# Side-chain replacements in a minibinder against LSF2

The target was the chloroplastic phosphoglucan phosphatase LSF2 of *Arabidopsis thaliana*.

Target sequence: LSSKNKMEDYNTAMKRLMRSPYEYHHDLGMNYTLIRDELIVGSQPQKPEDIDHLKQEQNVAYILNLQQDKDIEYWGIDLDSIVRRCKELGIRHMRRPAKDFDPLSLRSQLPKAVSSLEWAVSEGKGRVYVHCSAGLGRAPGVSIAYMYWFCDMNLNTAYDTLVSKRPCGPNKGAIRGATYDLAKNDPWKEPFESLPENAFEDIADWERKLIQERVRALRGT

Starting binder sequence: MNMTLDELYDYLLKQASKAYRRKFKANGFKGPFEVASDSPPARLYRAYTAALKAIHDAYEAQK

A model of the two together, with the target as the first chain:
Amino acid sequence: LSSKNKMEDYNTAMKRLMRSPYEYHHDLGMNYTLIRDELIVGSQPQKPEDIDHLKQEQNVAYILNLQQDKDIEYWGIDLDSIVRRCKELGIRHMRRPAKDFDPLSLRSQLPKAVSSLEWAVSEGKGRVYVHCSAGLGRAPGVSIAYMYWFCDMNLNTAYDTLVSKRPCGPNKGAIRGATYDLAKNDPWKEPFESLPENAFEDIADWERKLIQERVRALRGT
Amino acid sequence: MNMTLDELYDYLLKQASKAYRRKFKANGFKGPFEVASDSPPARLYRAYTAALKAIHDAYEAQK
């Protein structure tokens, strides 16, 4: 399929499978949004020159890539050339794959992905560029979870902070589910799916500290 | 003109895509850009995506 046809198919899938109101404009190149001083959310780098741009113009020192291998193959991106350029420029390239269009996959991967993000931020060597394919779902989701768990925001505040700057459709349910998963202390705890729809949109201070401890314990895993 | 909600949604998607591309063109096709410009196409893009979000949220509330 031509690159234009792949883009049209991808956008059709976002509309049909997820009822997404947003489109990915792959043909226009990499795009991104500064969310916080330390945190950029965007679409996939497409060529090594995009890495040069992120280093030189945006002070990026870490890239957190949420794509599976099949996502990268779908777009025909030469990942080896991207990773090699990262190494040459002193950018740490980290992979935490989550399946596209799959809230359960995102829920299960959020703790490790946020662990990598939080670690990179704590290093203080430059900005973290968090991306998936389009920068409209998975990367916003990880970034919102990070702000929720580590930046003294409840879920809705973190969501509004990101989405007001970058119109996109992150899955709040996946984030609520991951928050539930990290906060559970009791094997008899009711399943997340049986809880009210607003469950884990906020957490108590002690729950936040527990979640932070558990996420930090995942560093390097 | 009578439009179904699905037809309205599809129309707004097309308009948002058009506005996005005009915004990008107005900035000279110069690589990745921060989205927060104040050009007429950027204002239209934000308006169309806000309308799309409202419709999307209404669909989700019905589930």

All structures and binding effects were predicted by computation, and none was measured experimentally.

## Asp6→Glu/His56→Glu

Asp6→Glu/His56→Glu gave a predicted loss against the starting design, which remained the baseline. Binder His56, in the second helix, had rested against target Arg19 and Pro21, whereas Asp6, in the first, had no stable partner. The mutant could not be placed reliably. Removal of the histidine ring was a plausible cause, though not tested alone.

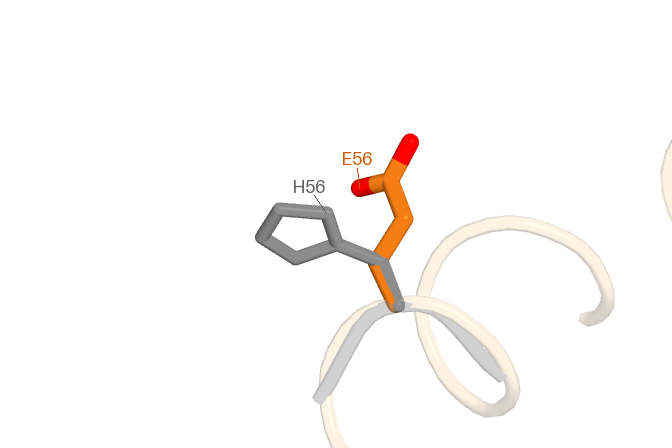
His56→Glu, with the old binder overlaid on the new pose, the old side chain gray and the new orange; target residues, elsewhere blue, are too distant to appear. Dashes in these pictures mark polar contacts in a single prediction; only those that persist from model to model count as bonds in the text.

## Ser17→Asn/Phe33→Tyr

Ser17→Asn/Phe33→Tyr left predicted binding about the same and was not kept. Both original residues had only grazed the target. Binder Asn17 now hydrogen-bonded to target Glu23, and Tyr33, in the binder's loop, to target Asp50 and the Glu49 backbone. However, the binder shifted and its Pro32 left target Met30 and His53, possibly offsetting the new bonds.

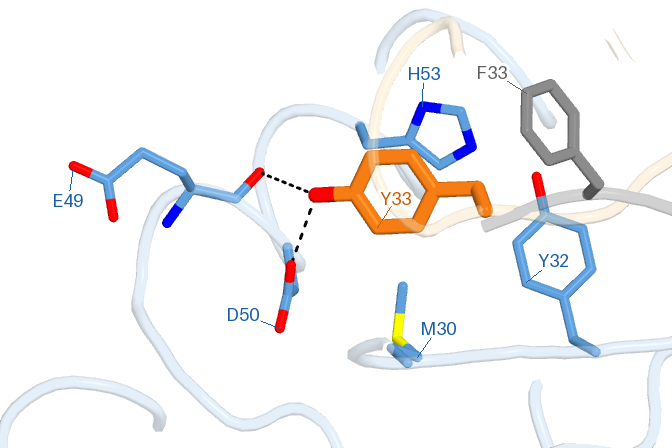
Phe33→Tyr with target Met30, Tyr32, Glu49, Asp50 and His53.

## Asp6→Gln/Pro32→Ile

The modelled interface improved with Asp6→Gln/Pro32→Ile, and this mutant became the baseline. Binder Ile32 lay against target Met30, Tyr32 and His53, as the proline had, and binder position 6 still made no lasting contact. These contacts did not explain the gain or assign it to either replacement.

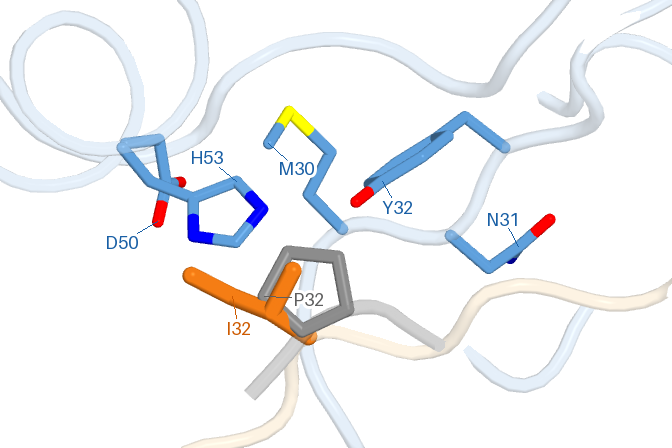
Pro32→Ile with target Met30, Asn31, Tyr32, Asp50 and His53.

## Ile32→Pro/Ala36→Glu

Ile32→Pro/Ala36→Glu was predicted to be roughly neutral, so the baseline stood. In the binder's loop, Pro32 met target Gly29, Met30 and Asp50, and Glu36 reached target Lys165. Binder Phe33 gained packing against target Tyr32 and His53 but lost its backbone hydrogen bond to that tyrosine, suggesting an even trade.

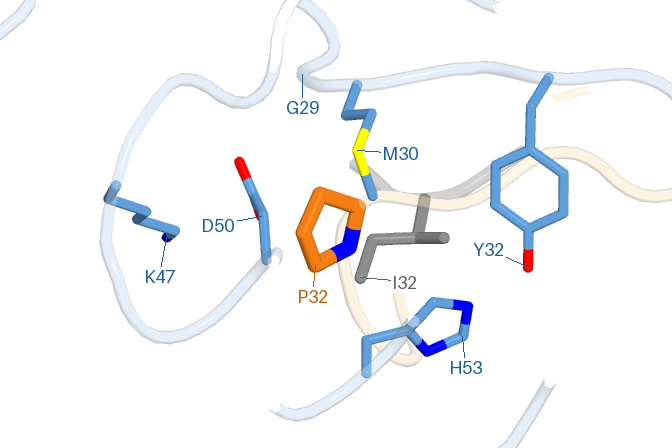
Ile32→Pro with target Gly29, Met30, Tyr32, Lys47, Asp50 and His53.

## Ser17→Thr/Ala36→Gln

The Ser17→Thr/Ala36→Gln mutant was expected to be a weaker binder and was dropped. Binder Ser17 had only brushed target His25, and binder Ala36 was equally peripheral to target Thr33 and Lys165. With such faint contacts and no dependable model of the mutant complex, the loss went unexplained.

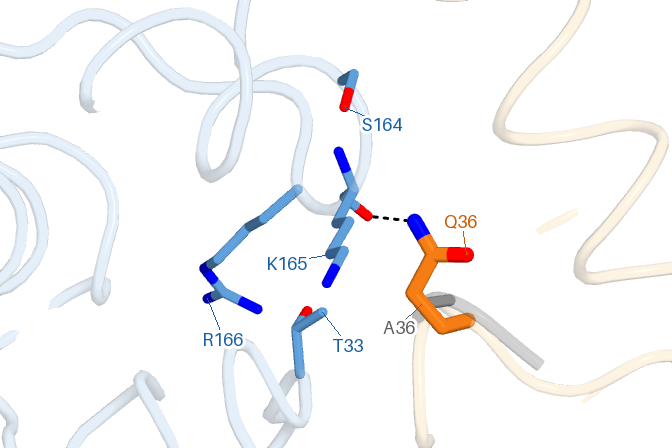
Ala36→Gln with target Thr33, Ser164, Lys165 and Arg166.

## Ile32→Pro/Ser39→Glu

No appreciable predicted change followed Ile32→Pro/Ser39→Glu, and the baseline was retained. Binder Pro32 kept the isoleucine's target partners, while loop position 39 had no steady partner as either residue. Elsewhere, binder Val35 lost contact with target Asn31, and binder Glu60 its salt bridge to target Arg19, at no evident net cost.

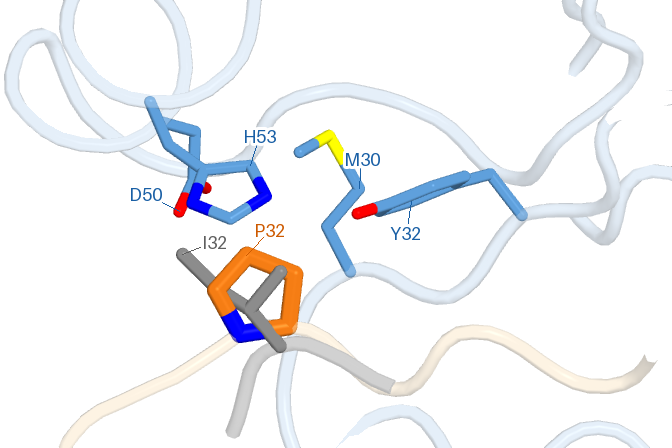
Ile32→Pro with target Met30, Tyr32, Asp50 and His53.

## Gly31→Val/Thr49→Tyr

Gly31→Val/Thr49→Tyr produced a large predicted loss and was discarded. Binder Gly31 had shared a backbone hydrogen bond with target Met30, and binder Thr49 had touched target Pro167. No credible binding mode emerged for the mutant. Valine may have disfavored a loop conformation open to glycine, or tyrosine may have been too bulky for the threonine's site.

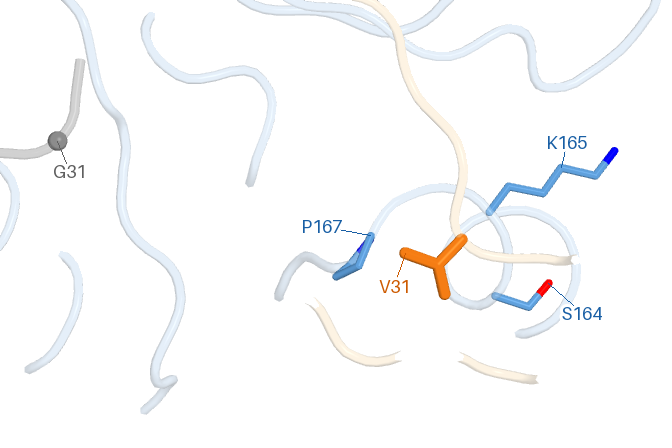
Gly31→Val, with the old binder overlaid on the new pose, near target Ser164, Lys165 and Pro167.

## Tyr20→Phe/Glu34→Ala

The modelled interface probably deteriorated with Tyr20→Phe/Glu34→Ala, which was not adopted. Binder Phe20 still covered target His25 and Leu28 but, lacking a hydroxyl, lost the hydrogen bond to target Asn31. Binder Glu34 had lain against target Tyr32 and hydrogen-bonded to the target Leu34 backbone; alanine touched target Lys165 instead. The binder also shifted, so these polar bonds may have helped to position it.

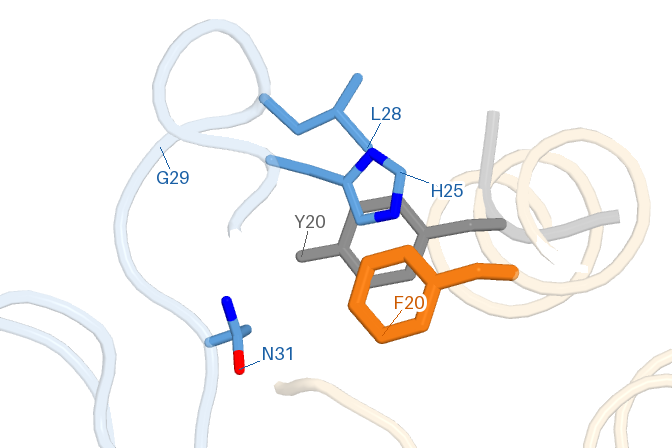
Tyr20→Phe with target His25, Leu28, Gly29 and Asn31.

## Tyr20→Gln/Arg21→Val

Tyr20→Gln/Arg21→Val was predicted to weaken binding greatly and was rejected. The binder's first helix gave up both the aromatic ring over target His25 and Leu28 and the positive charge paired with target Asp27. Either removal could have explained why the mutant had no well-defined placement.

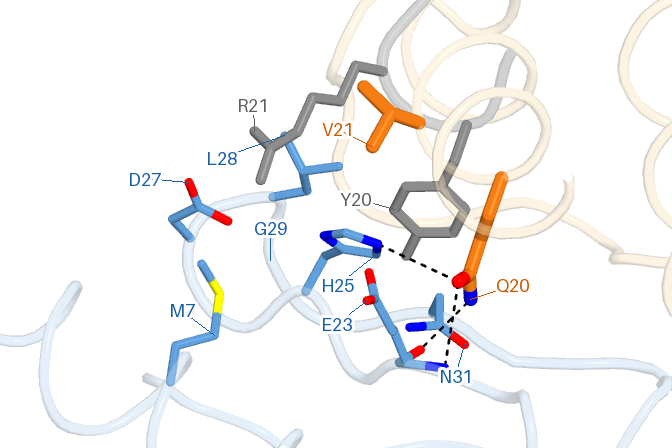
Tyr20→Gln/Arg21→Val with target residues including His25, Asp27, Leu28 and Asn31.

## Glu34→Asp/Ala36→Asn

A predicted loss accompanied Glu34→Asp/Ala36→Asn, leaving the baseline unchanged. Binder Asp34 stayed against target Tyr32 but no longer bonded to the target Leu34 backbone, perhaps because aspartate is one methylene shorter. Binder Asn36 settled against target Thr33, while binder Val35 and Glu60 lost target Asn31 and Arg19, respectively.

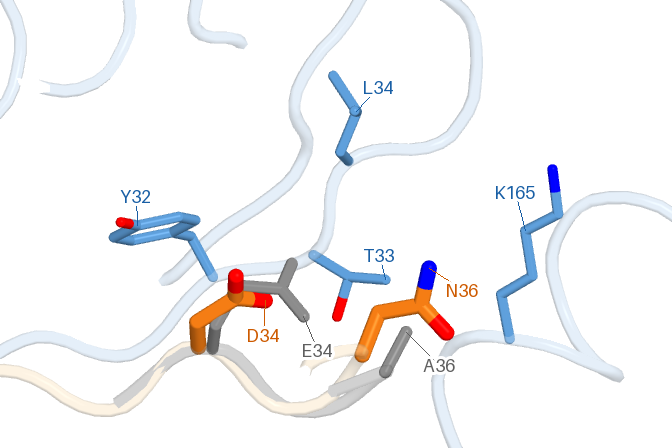
Glu34→Asp/Ala36→Asn with target Tyr32, Thr33, Leu34 and Lys165.

## Glu34→Ser/Leu52→Ile

With Glu34→Ser/Leu52→Ile, the modelled interface deteriorated, and neither replacement was kept. Binder Ile52 preserved the contact with target Pro21, but binder Ser34 lost the glutamate's interactions and merely skimmed target Lys165. The binder moved, and its Phe33 lost a backbone hydrogen bond to target Met30. A new salt bridge from binder Lys30 to target Asp50 came with likely repulsion from target Lys47. The pattern again suggested that glutamate anchored the loop.

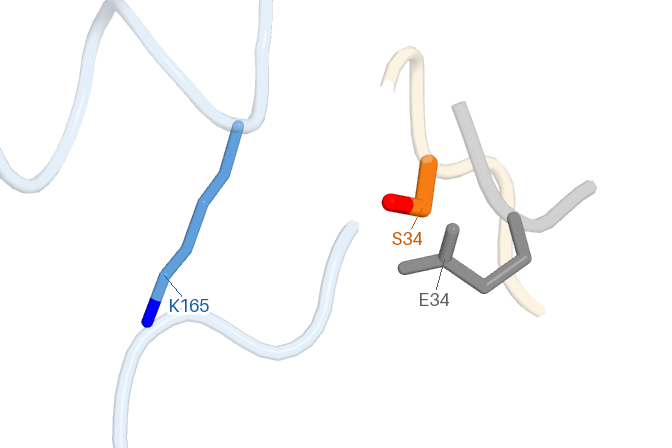
Glu34→Ser, with the old binder overlaid on the new pose, near target Lys165.

## Ala36→Glu/Lys53→Phe

The Ala36→Glu/Lys53→Phe mutant was expected to bind about as well as the baseline and did not displace it. Binder Lys53 had scarcely reached target Pro21 and Tyr22, whereas phenylalanine lay against target Lys15, Arg19 and Ser20. Binder Glu36 only grazed target Tyr22. Because the binder sat differently, the new packing probably reflected an alternative fit of similar quality.

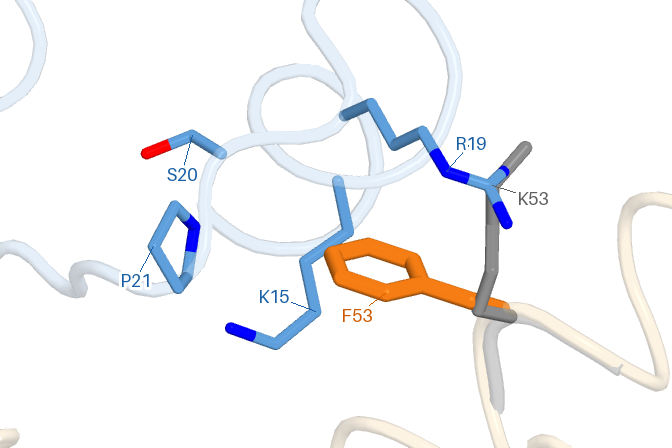
Lys53→Phe, with the old binder overlaid on the new pose, near target Lys15, Arg19, Ser20 and Pro21.

## Phe24→Ile/Glu34→Tyr

Phe24→Ile/Glu34→Tyr brought a large predicted loss and was set aside. Binder Phe24 had covered target Leu28, and binder Glu34 had bonded to the target Leu34 backbone. The mutant's placement was uncertain. Isoleucine may have lacked the ring's reach, and tyrosine may have been a poor substitute for a flexible carboxylate.

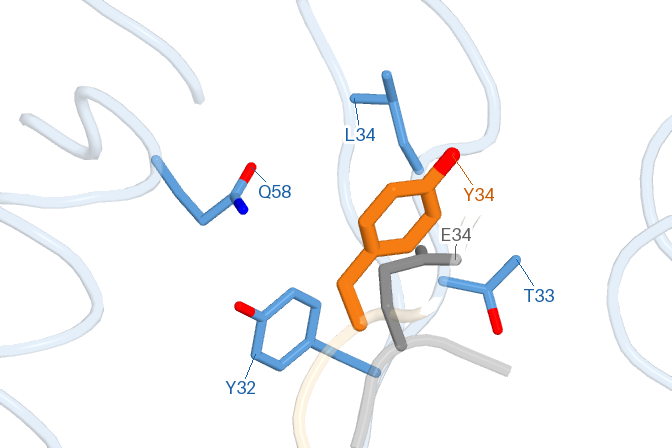
Glu34→Tyr with target Tyr32, Thr33, Leu34 and Gln58.

## Ser17→Thr/Ile32→Pro

Ser17→Thr/Ile32→Pro was predicted to strengthen binding greatly and became the baseline, with Gln6 retained. Binder Thr17 lightly touched target Glu23 and His25, and the restored Pro32 met target Met30 and His53. Further away, binder Lys25 gained a salt bridge to target Asp27 and packing against Leu28, while binder Tyr48 hydrogen-bonded to target His25.

The proline had appeared earlier in neutral mutants, hinting that threonine's added methyl helped seat the helices. Yet threonine had also accompanied a loss alongside Ala36→Gln, so any benefit seemed to depend on context, and only the pair could be credited.

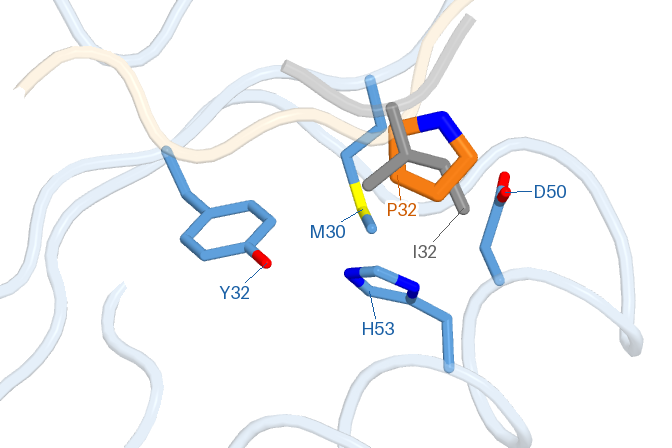
Ile32→Pro beside target Met30, Tyr32, Asp50 and His53.

## Arg21→Glu/Val35→Ser

The Arg21→Glu/Val35→Ser mutant was expected to be a far weaker binder and was not carried forward. Binder Arg21 had hydrogen-bonded to target His25 and paired with target Asp27, which glutamate would probably repel. Binder Val35 had lain against target Asn31 and Tyr32, sharing a backbone hydrogen bond with the latter; serine offers less nonpolar surface and favors extended backbones less. Without a reliable mutant complex, both explanations remained inferences.

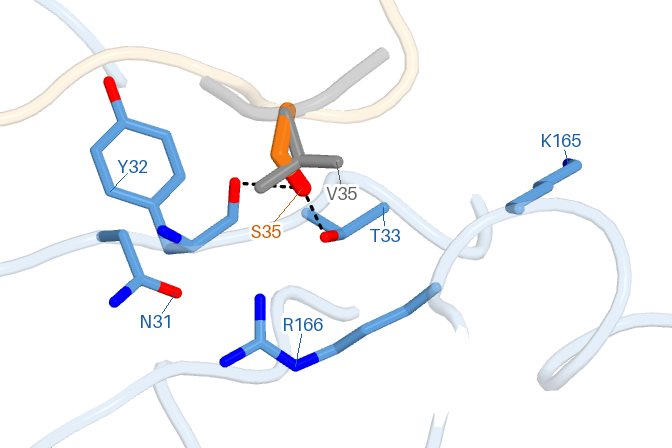
Val35→Ser with target Asn31, Tyr32, Thr33, Lys165 and Arg166.

## Leu12→Gln/Ser39→Glu

Leu12→Gln/Ser39→Glu yielded a slight predicted gain and became the baseline. Neither binder position, 12 in the first helix or 39 in the loop, engaged the target consistently before or after, so direct contacts offered no explanation.

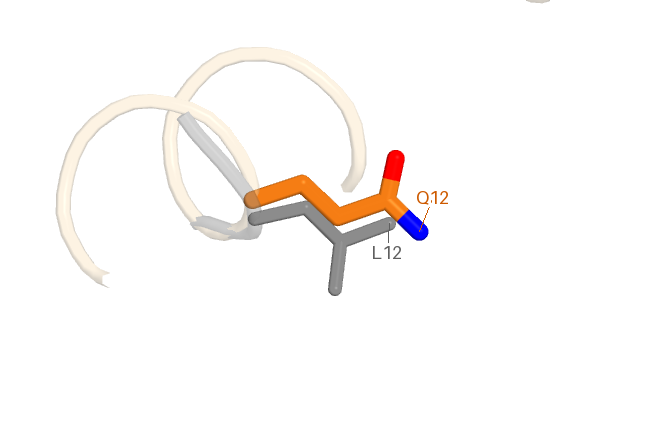
Leu12→Gln, with no target residue near enough to be drawn.

## Asp6→Gln/Leu12→Gln/Ser17→Thr/Ser39→Glu

The best design overall carried Asp6→Gln/Leu12→Gln/Ser17→Thr/Ser39→Glu. Its interface was modelled with confidence, and it was expected to be a far stronger binder than the starting design. Of the replaced residues, only Thr17 lay in the interface, against target Glu23.

Final binder sequence: MNMTLQELYDYQLKQATKAYRRKFKANGFKGPFEVASDEPPARLYRAYTAALKAIHDAYEAQK

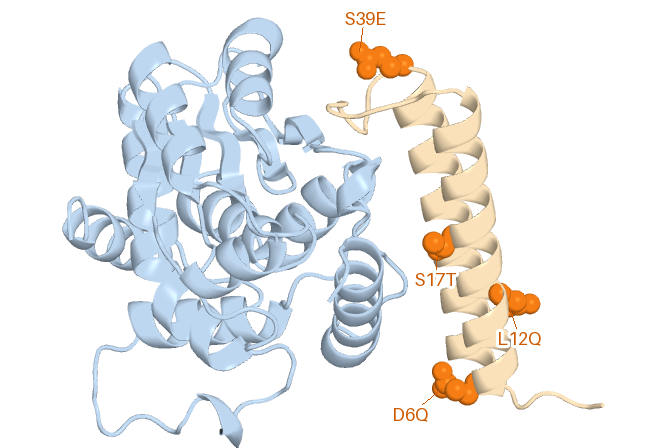
The final complex, with the target pale blue, the binder pale orange and side chains that differ from the start as orange spheres.

## What the predictions favored against LSF2

On the binder's first helix, the predictions favored aromatic Tyr20 and Phe24 over the target's His25 and Leu28 patch, and positive Arg21 and Lys25 beside target Asp27. Threonine suited binder position 17 when combined with Pro32.

The favored binder loop paired its backbone with target Leu28, Met30 and Tyr32 through Gly31, Phe33 and Val35. It placed a nonpolar side chain at position 32, against target Met30 and His53, and a glutamate at 34, long enough to reach the target Leu34 backbone. On the binder's second helix, Tyr48 hydrogen-bonded to target His25, while compact Thr49, aliphatic Leu52 and the His56 ring covered target Pro21, Tyr22 and Pro167.

Because replacements came in pairs, individual liabilities were inferred. The predictions argued against removing the binder's positive charge at 21, its rings at 20, 24 and 56, or its valine at 35, and against adding bulk at 31 and 49. Every mutant that replaced binder Glu34 showed a predicted loss, although that with alanine was only probable. New contacts gave no predicted gain when they came with a displaced binder.